Scientist: The target is the winged helix DNA-binding domain-containing protein from Micrococcales.

Target sequence: MNDDGFDPVIHPLARLRICALLDPVHHEAFATVRGLLGFTDSTLSKHIRVLIDAGYLEPTNAGRSGRRPVTLAMTRAGRESFHRHIEALNQLAGTPKETNP

Starting minibinder: MGSKESFSELYRRMRKAYFNIALAFLQLYAEKLAEAIRTGGDGEEVESELRELIRFLVQMIRLFVKHVEELAKKEDEES

Predicted structure:
């Protein structure tokens, strides 16, 4: 299933972009991610649910209401899978690894 | 000691992450183009996807700059 480094949960462009926005930071506001991606609340929430169910995002019952996540954060497992996915994408072109960019 | 990232450490980690992600998205686009050629697709769909990819990469850069500015502002307020 993960023998070439690609993750089918992360591979769809919508979820790949969500992970890309979250990976460089410890967390990010739901509204910021939604705005950058041009999603509706419901569209982003559906993708977030899939990522949570896969164990890639922290469960986001940040508000006591529990209706909408306030902040989004990747789990360690999510970052590891995303980094493998990114590395696999970068290896497709045979890109030489540059040191100290 | 070592429990908190300094501004410089966070900046370098974020810069490296954004660079690697941008490269990966460019490679993903190259693969989508190659697949479209193999299956007889035309270039209009791939060009539209390239435009969306570039827009997304610009938005990621803007988010990166916003986070750097917020961190710099917090350091000024502390001192």
């Amino acid at each position: 299933m993960n023998d070439d480094g690609f993750d089918p949960v992360i591979h769809p462009l919508a979820r790949l972009r969500i992970c890309a926005l979250l990976d460089p930071v410890h967390h990010e506001a739901f509204a910021t991610v939604r705005g950058l991606l041009g999603f509706t609340d419901s569209t982003l929430s559906k993708h977030i649910r899939v990522l949570i169910d896969a164990g890639y995002l922290e469960p986001t019952n940040a508000g006591r209401s529990g209706r909408r996540p306030v902040t989004l954060a990747m789990t360690r497992a999510g970052r590891e899978s995303f980094h493998r996915h990114i590395e696999a994408l970068n290896q497709l072109a045979g890109t030489p690894k540059e040191t100290n960019p | 000691m070592g429990s908190k990232e300094s501004f410089s450490e966070l900046y370098r980690r974020m810069r490296k992450a954004y660079f690697n992600i941008a490269l990966a998205f460019l490679q993903l686009y190259a693969e989508k183009l190659a697949e479209a050629i193999r299956t007889g697709g035309d270039g209009e769909e791939v060009e539209s996807e390239l435009r969306e990819l570039i827009r997304f990469l610009v938005q990621m850069i803007r988010l990166f700059v916003k986070h750097v500015e917020e961190l710099a502002k917090k350091e000024d307020e502390e001192s």

Colleague: Every structure and outcome here is computed, not measured in an assay.

Scientist: Does E5Q/Q59I hurt or help predicted binding?

Colleague: It helps greatly, and this variant becomes the incumbent. In binder helix 2, Ile59 rests against target Leu36 as glutamine did, plausibly making a better hydrophobic match. Position 5 in helix 1 has no stable contact either way. A few contacts elsewhere disappear, including binder His67's hydrogen bond to target Glu28. Neither swap can be credited alone.

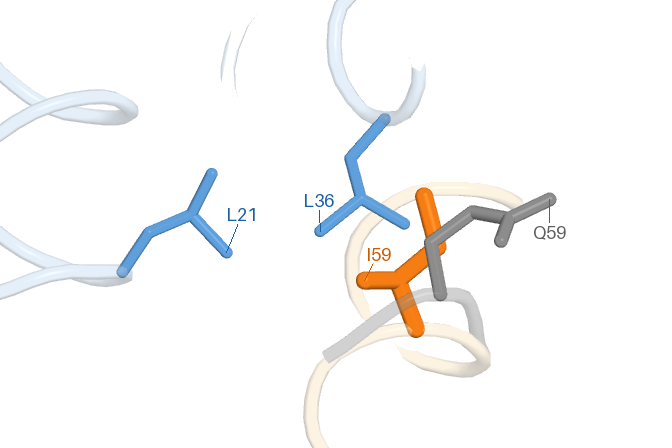
Q59I, with the old side chain gray, the new one orange, and target Leu21 and Leu36 blue. These views use one predicted model apiece and draw its polar contacts as dashes; the text goes by what most predictions agree on, which may be fewer bonds.

Scientist: What's the verdict on A17H?

Colleague: Unfavourable, with much weaker predicted binding. Binder Ala17 in helix 1 has no lasting target contact, yet histidine leaves the binder without a reliable placement. The contacts don't explain why.

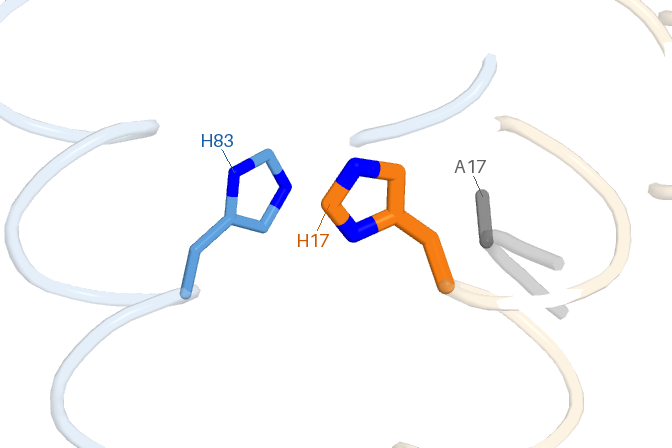
A17H with target His83.

Scientist: Is L28D predicted to strengthen or weaken binding?

Colleague: To weaken it sharply. Binder Leu28 in helix 1 lies against target Leu89, and with aspartate no convincing complex emerges. Burying a charge beside leucine is probably costly.

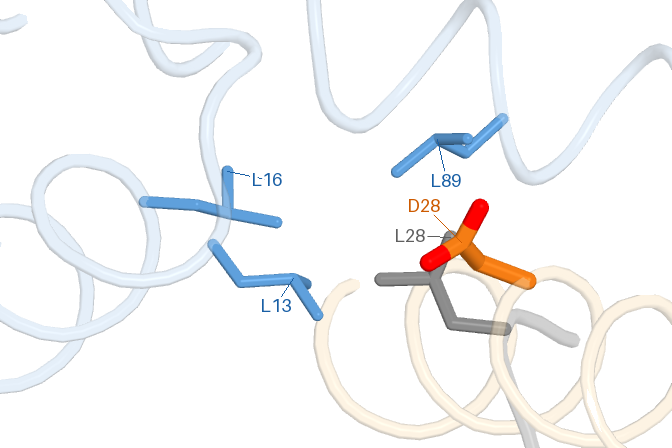
L28D overlaid on the earlier design's pose, with target Leu13, Leu16 and Leu89.

Scientist: Is L28V harmful or helpful to the complex?

Colleague: Very harmful, as modelled. Valine still meets target Leu89, and binder Phe25 and Tyr29 gain contact with target Leu13. Being hydrophobic seems insufficient here, so leucine's length and shape may matter.

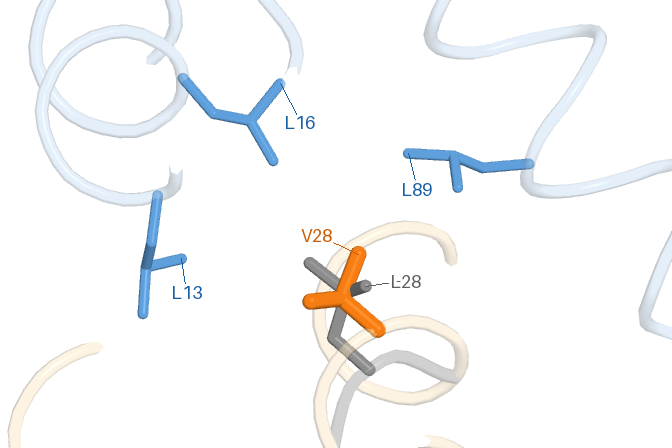
L28V with target Leu13, Leu16 and Leu89.

Scientist: Does H67R weaken the interaction?

Colleague: No, the predicted interaction tightens, and the incumbent gains H67R. In binder helix 2, arginine keeps histidine's contact with target Val25 and adds a salt bridge to target Glu28. Its long, positive side chain likely suits that acidic loop residue.

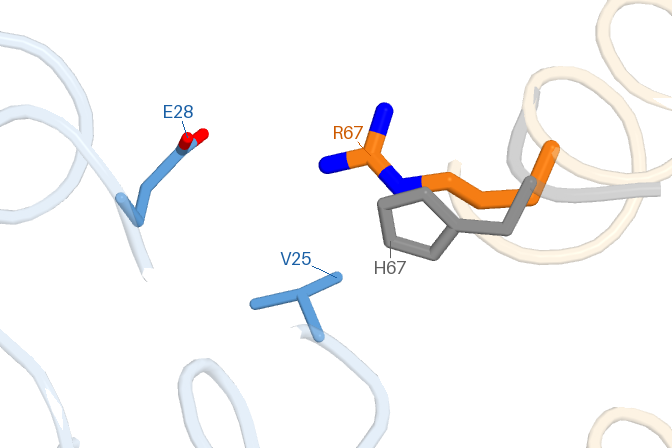
H67R with target Val25 and Glu28.

Scientist: What happens when the binder carries I21T/Q27N?

Colleague: Predicted binding deteriorates badly. In helix 1, binder Ile21 nestles against target Ala20, Asp23, Pro24 and Phe82, whereas the smaller, polar threonine only grazes Ala20, Phe82 and Ile86. Binder Asn27 keeps glutamine's contact with target Ala93 but trades target Leu89 for a hydrogen bond to Asn90. Lost packing at either position could be responsible.

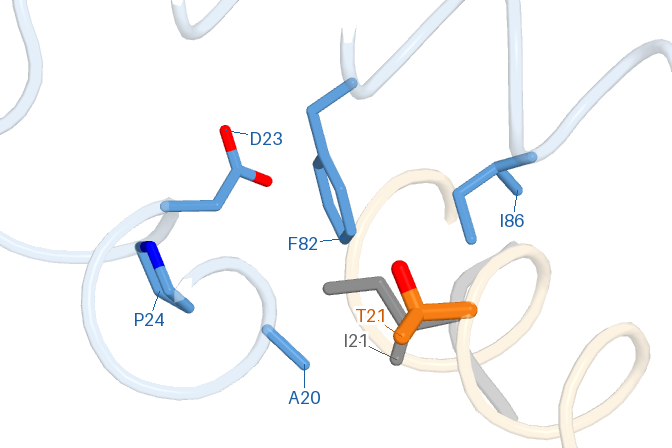
I21T with target Ala20, Asp23, Pro24, Phe82 and Ile86.

Scientist: Does F25A/L63M hurt or help?

Colleague: It hurts predicted binding severely. Binder Phe25 in helix 1 covers target Leu16, Arg17 and Ala20, while binder Leu63 in helix 2 only brushes target Leu21 and Leu36. The variant has no dependable bound arrangement. Losing the ring is a plausible cause, though the swaps aren't separated.

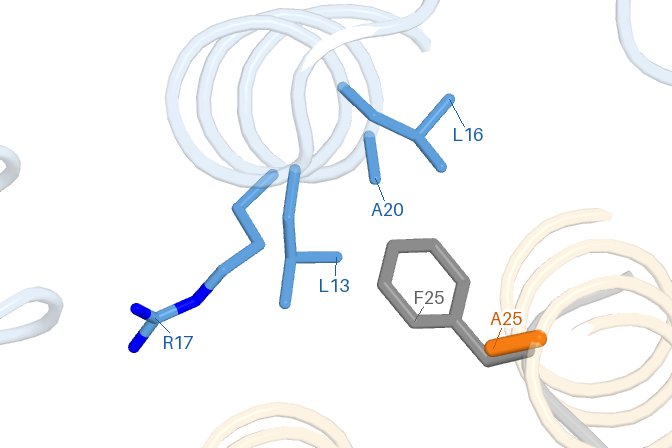
F25A with target Leu13, Leu16, Arg17 and Ala20.

Scientist: What's the verdict on A17E/F56W?

Colleague: Unfavourable, with far weaker computed binding. In this incumbent, Ala17 skims target Asp23 and Pro24, and Phe56 in binder helix 2 fits against target Arg17, Ala20, Leu21 and Leu37. The variant's placement is uncertain. Glutamate might repel target Asp23, or tryptophan might be too bulky.

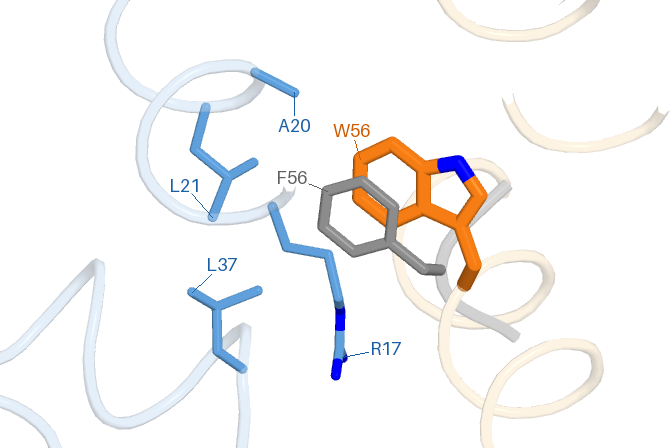
F56W with target Arg17, Ala20, Leu21 and Leu37.

Scientist: Is I21V/L63Y predicted to strengthen or weaken binding?

Colleague: To weaken it greatly, leaving no trustworthy complex. Valine shortens binder Ile21, perhaps loosening its fit around target Pro24 and Phe82. Tyrosine adds bulk where binder Leu63 lightly meets target Leu21 and Leu36. Either could contribute.

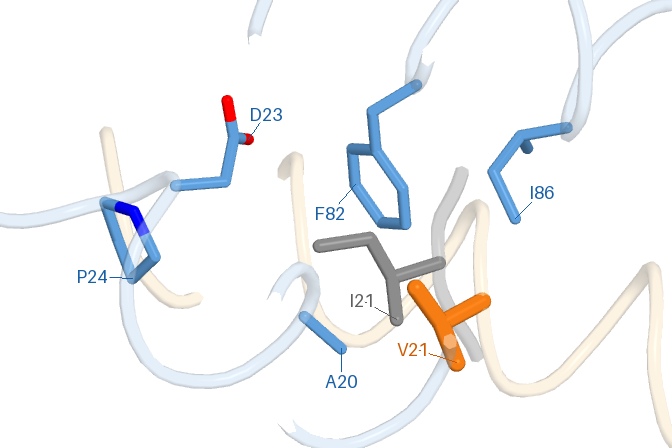
I21V with target Ala20, Pro24 and Phe82.

Scientist: Is K66R harmful or helpful?

Colleague: Very harmful in the prediction. Neither side chain at this helix 2 position holds a target contact. Elsewhere, binder Ile21 exchanges target Pro24 for Ile86, and binder Leu53 loses target Leu13. That suggests a shifted fit, but its cause is unclear.

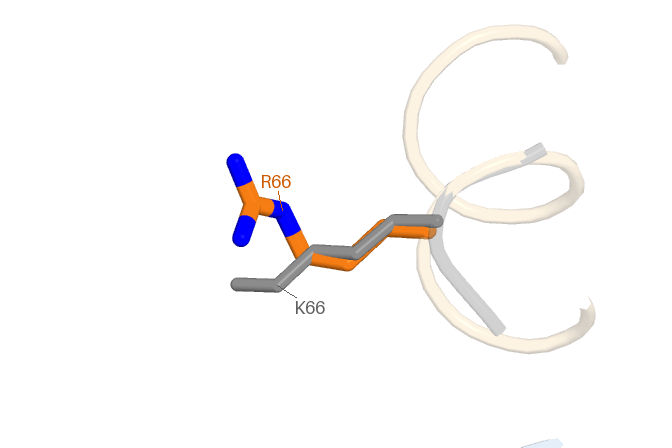
K66R, with the old binder overlaid on the new pose and no target residue close enough to draw.

Scientist: Does I21N/L63F weaken the interaction?

Colleague: Yes, the predicted interaction is much weaker, and the binder can't be placed reliably. Asparagine puts a polar amide where binder Ile21 meets mostly nonpolar target residues, including Pro24 and Phe82. That seems a poor match, but the added ring at binder position 63, near target Leu36, may also matter.

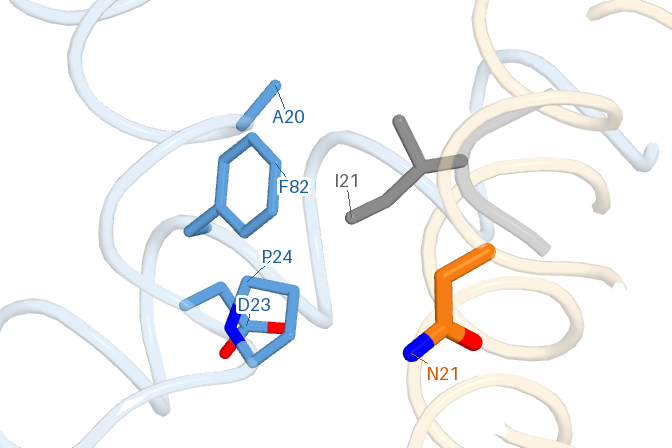
I21N overlaid on the earlier design's pose, with target Ala20, Asp23, Pro24 and Phe82.

Scientist: What happens with A24S/F56Q?

Colleague: Binding is expected to deteriorate sharply. Binder Ala24 in helix 1 tucks against target Ile86 and Leu89, with a backbone hydrogen bond to target Asn90. Binder Phe56 lies against target Leu21, Leu37 and their neighbours. No clear binding mode remains, perhaps because both swaps bring polar groups to greasy surfaces.

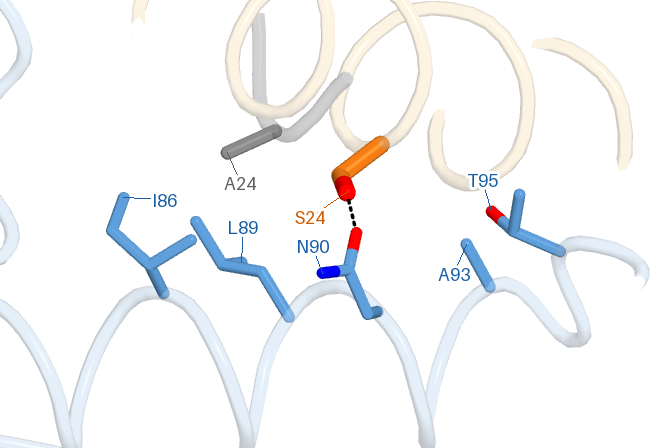
A24S with target Ile86, Leu89, Asn90 and Ala93.

Scientist: Does F25L/L28M hurt or help?

Colleague: It hurts modelled binding greatly. Binder Leu25 keeps target Leu16 but loses the ring's contacts with Arg17 and Ala20. Binder Met28 reaches target His11 and Leu89, where the incumbent's leucine only grazes Leu16 and Leu89. Binder Ile21 also leaves target Ala20 and Pro24 for Ile86. The new contacts apparently don't repay the losses.

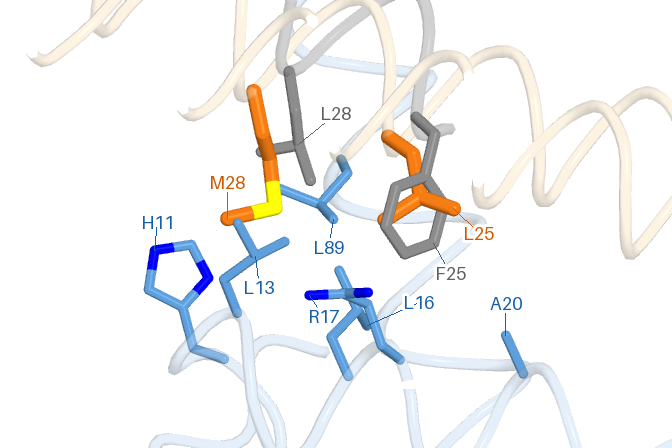
F25L/L28M with target His11, Leu16, Arg17, Ala20 and Leu89.

Scientist: What's the verdict on Y18R?

Colleague: Unfavourable, with much weaker predicted binding. Binder Tyr18 in helix 1 leans on Pro24 in a target loop, and with arginine the docking is uncertain. Aromatic rings often pair well with proline, which a flexible, charged side chain may not reproduce.

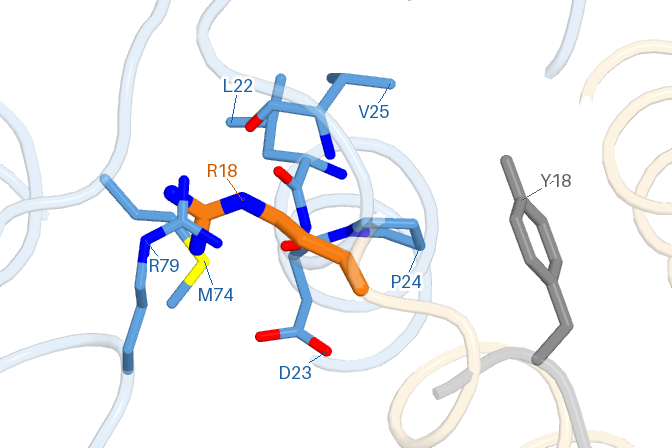
Y18R overlaid on the earlier design's pose, with target Asp23, Pro24, Val25 and Arg79.

Scientist: Is L23N/F64H predicted to strengthen or weaken binding?

Colleague: To strengthen it, so both swaps join the incumbent. In helix 1, binder Asn23 keeps leucine's contact with target Asn90 and adds a hydrogen bond, a natural role for an amide. Binder position 64 in helix 2 has no stable contact before or after. The new bond may explain the gain, but neither swap is isolated.

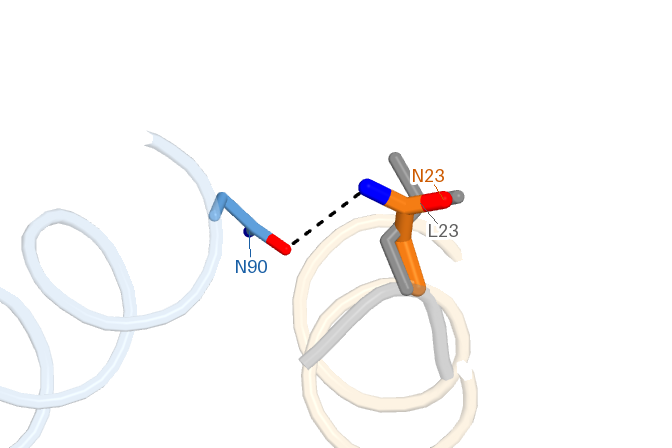
L23N with target Asn90.

Scientist: Is N20A/V65K harmful or helpful?

Colleague: Very harmful to predicted binding, with no reliable complex. Binder Asn20 in helix 1 has a backbone hydrogen bond to target Asn90, while binder Val65 in helix 2 has no lasting contact. Alanine could in principle keep a backbone bond, so the contacts offer no clear explanation.

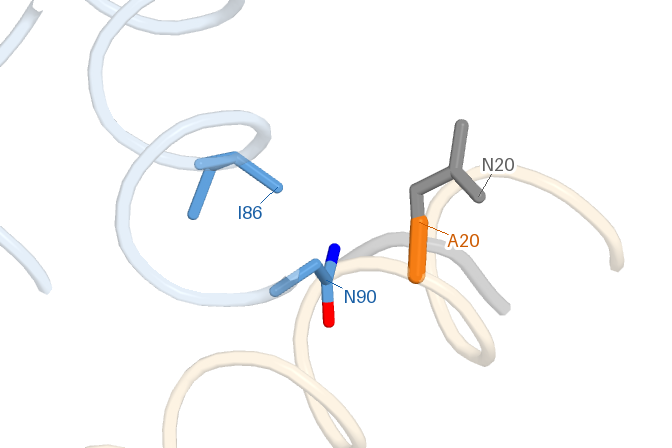
N20A with target Ile86 and Asn90.

Scientist: Does I21T alone weaken the interaction?

Colleague: Yes, the computed interaction weakens greatly, and the binder's placement becomes uncertain. In this incumbent, then, threonine is damaging without Q27N. Target Ala20, Pro24 and Phe82 seem to need the larger nonpolar surface that isoleucine sets against them.

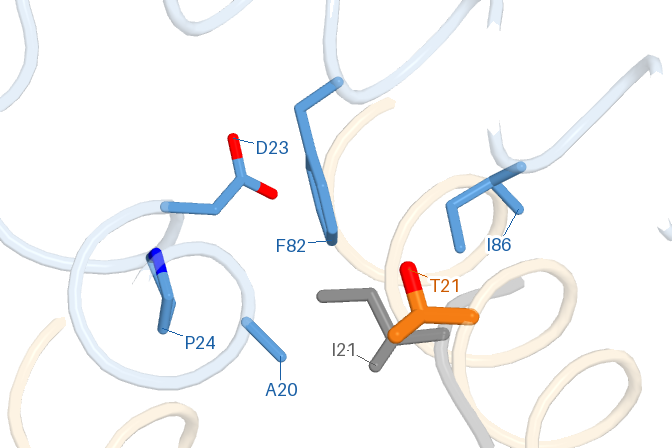
I21T with target Ala20, Pro24 and Phe82.

Scientist: What happens with N20Y?

Colleague: Predicted binding deteriorates severely, and no convincing arrangement emerges. A bulky ring might disturb the close approach behind binder Asn20's backbone bond to target Asn90. Bulk wouldn't explain the alanine-containing variant, though, so asparagine itself may suit this spot.

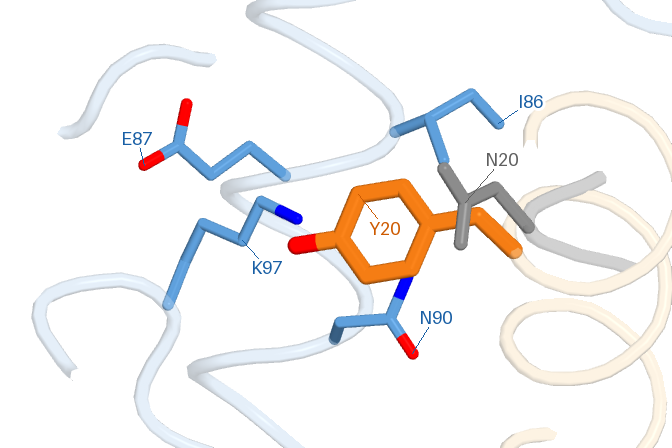
N20Y with target Ile86, Glu87, Asn90 and Lys97.

Scientist: Does E47L hurt or help?

Colleague: It hurts predicted binding badly. Binder Glu47 in helix 2 has no persistent target contact, yet the leucine variant can't be docked with confidence. The contacts leave this unexplained.

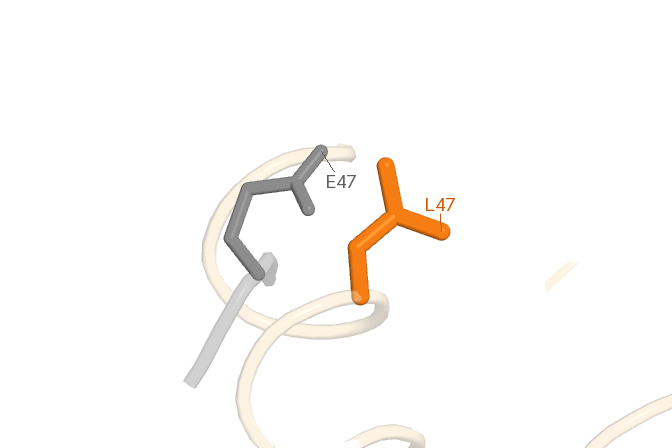
E47L, with no target residue close enough to draw.

Scientist: Which design is best overall?

Colleague: The incumbent carrying E5Q/L23N/Q59I/F64H/H67R, which has a confidently modelled interface and far better predicted binding than the start.

Final sequence: MGSKQSFSELYRRMRKAYFNIANAFLQLYAEKLAEAIRTGGDGEEVESELRELIRFLVIMIRLHVKRVEELAKKEDEES

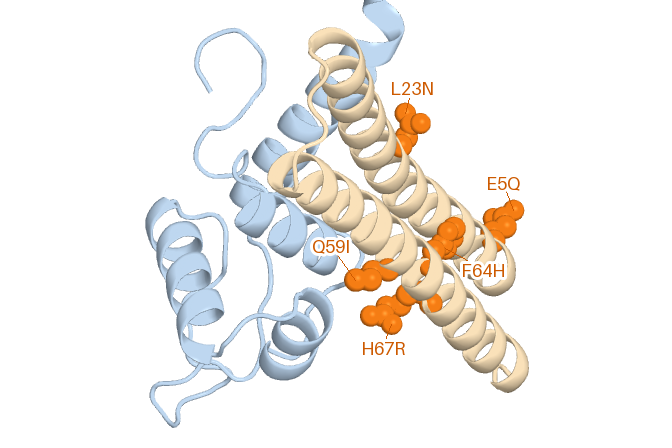
The final complex, with the target pale blue, the binder pale orange, and side chains that differ from the start as orange spheres.

Scientist: What does this target want from a binder?

Colleague: The predictions favour a closely fitted hydrophobic face. On binder helix 1, that means aromatic Tyr18 against target Pro24, Ile21 against target Ala20, Pro24 and Phe82, small Ala24 against target Ile86 and Leu89, Phe25 across target Leu16, Arg17 and Ala20, and Leu28 beside target Leu89. On binder helix 2, Phe56 covers target Leu21 and Leu37, and Ile59 meets target Leu36.

They also favour polar partners around that face. Binder Arg67 and Glu52 form salt bridges with target Glu28 and Arg17 respectively, while binder Asn20 and Asn23 hydrogen-bond to target Asn90. The preferences at binder positions 23, 24, 25, 56 and 59 rest on paired swaps, and Glu52 is never varied.

The predictions argue against shrinking the hydrophobic anchors or making them polar or charged, and against adding bulk at binder positions 17 and 20. Even away from direct contacts, swaps such as K66R and E47L can carry a large predicted cost.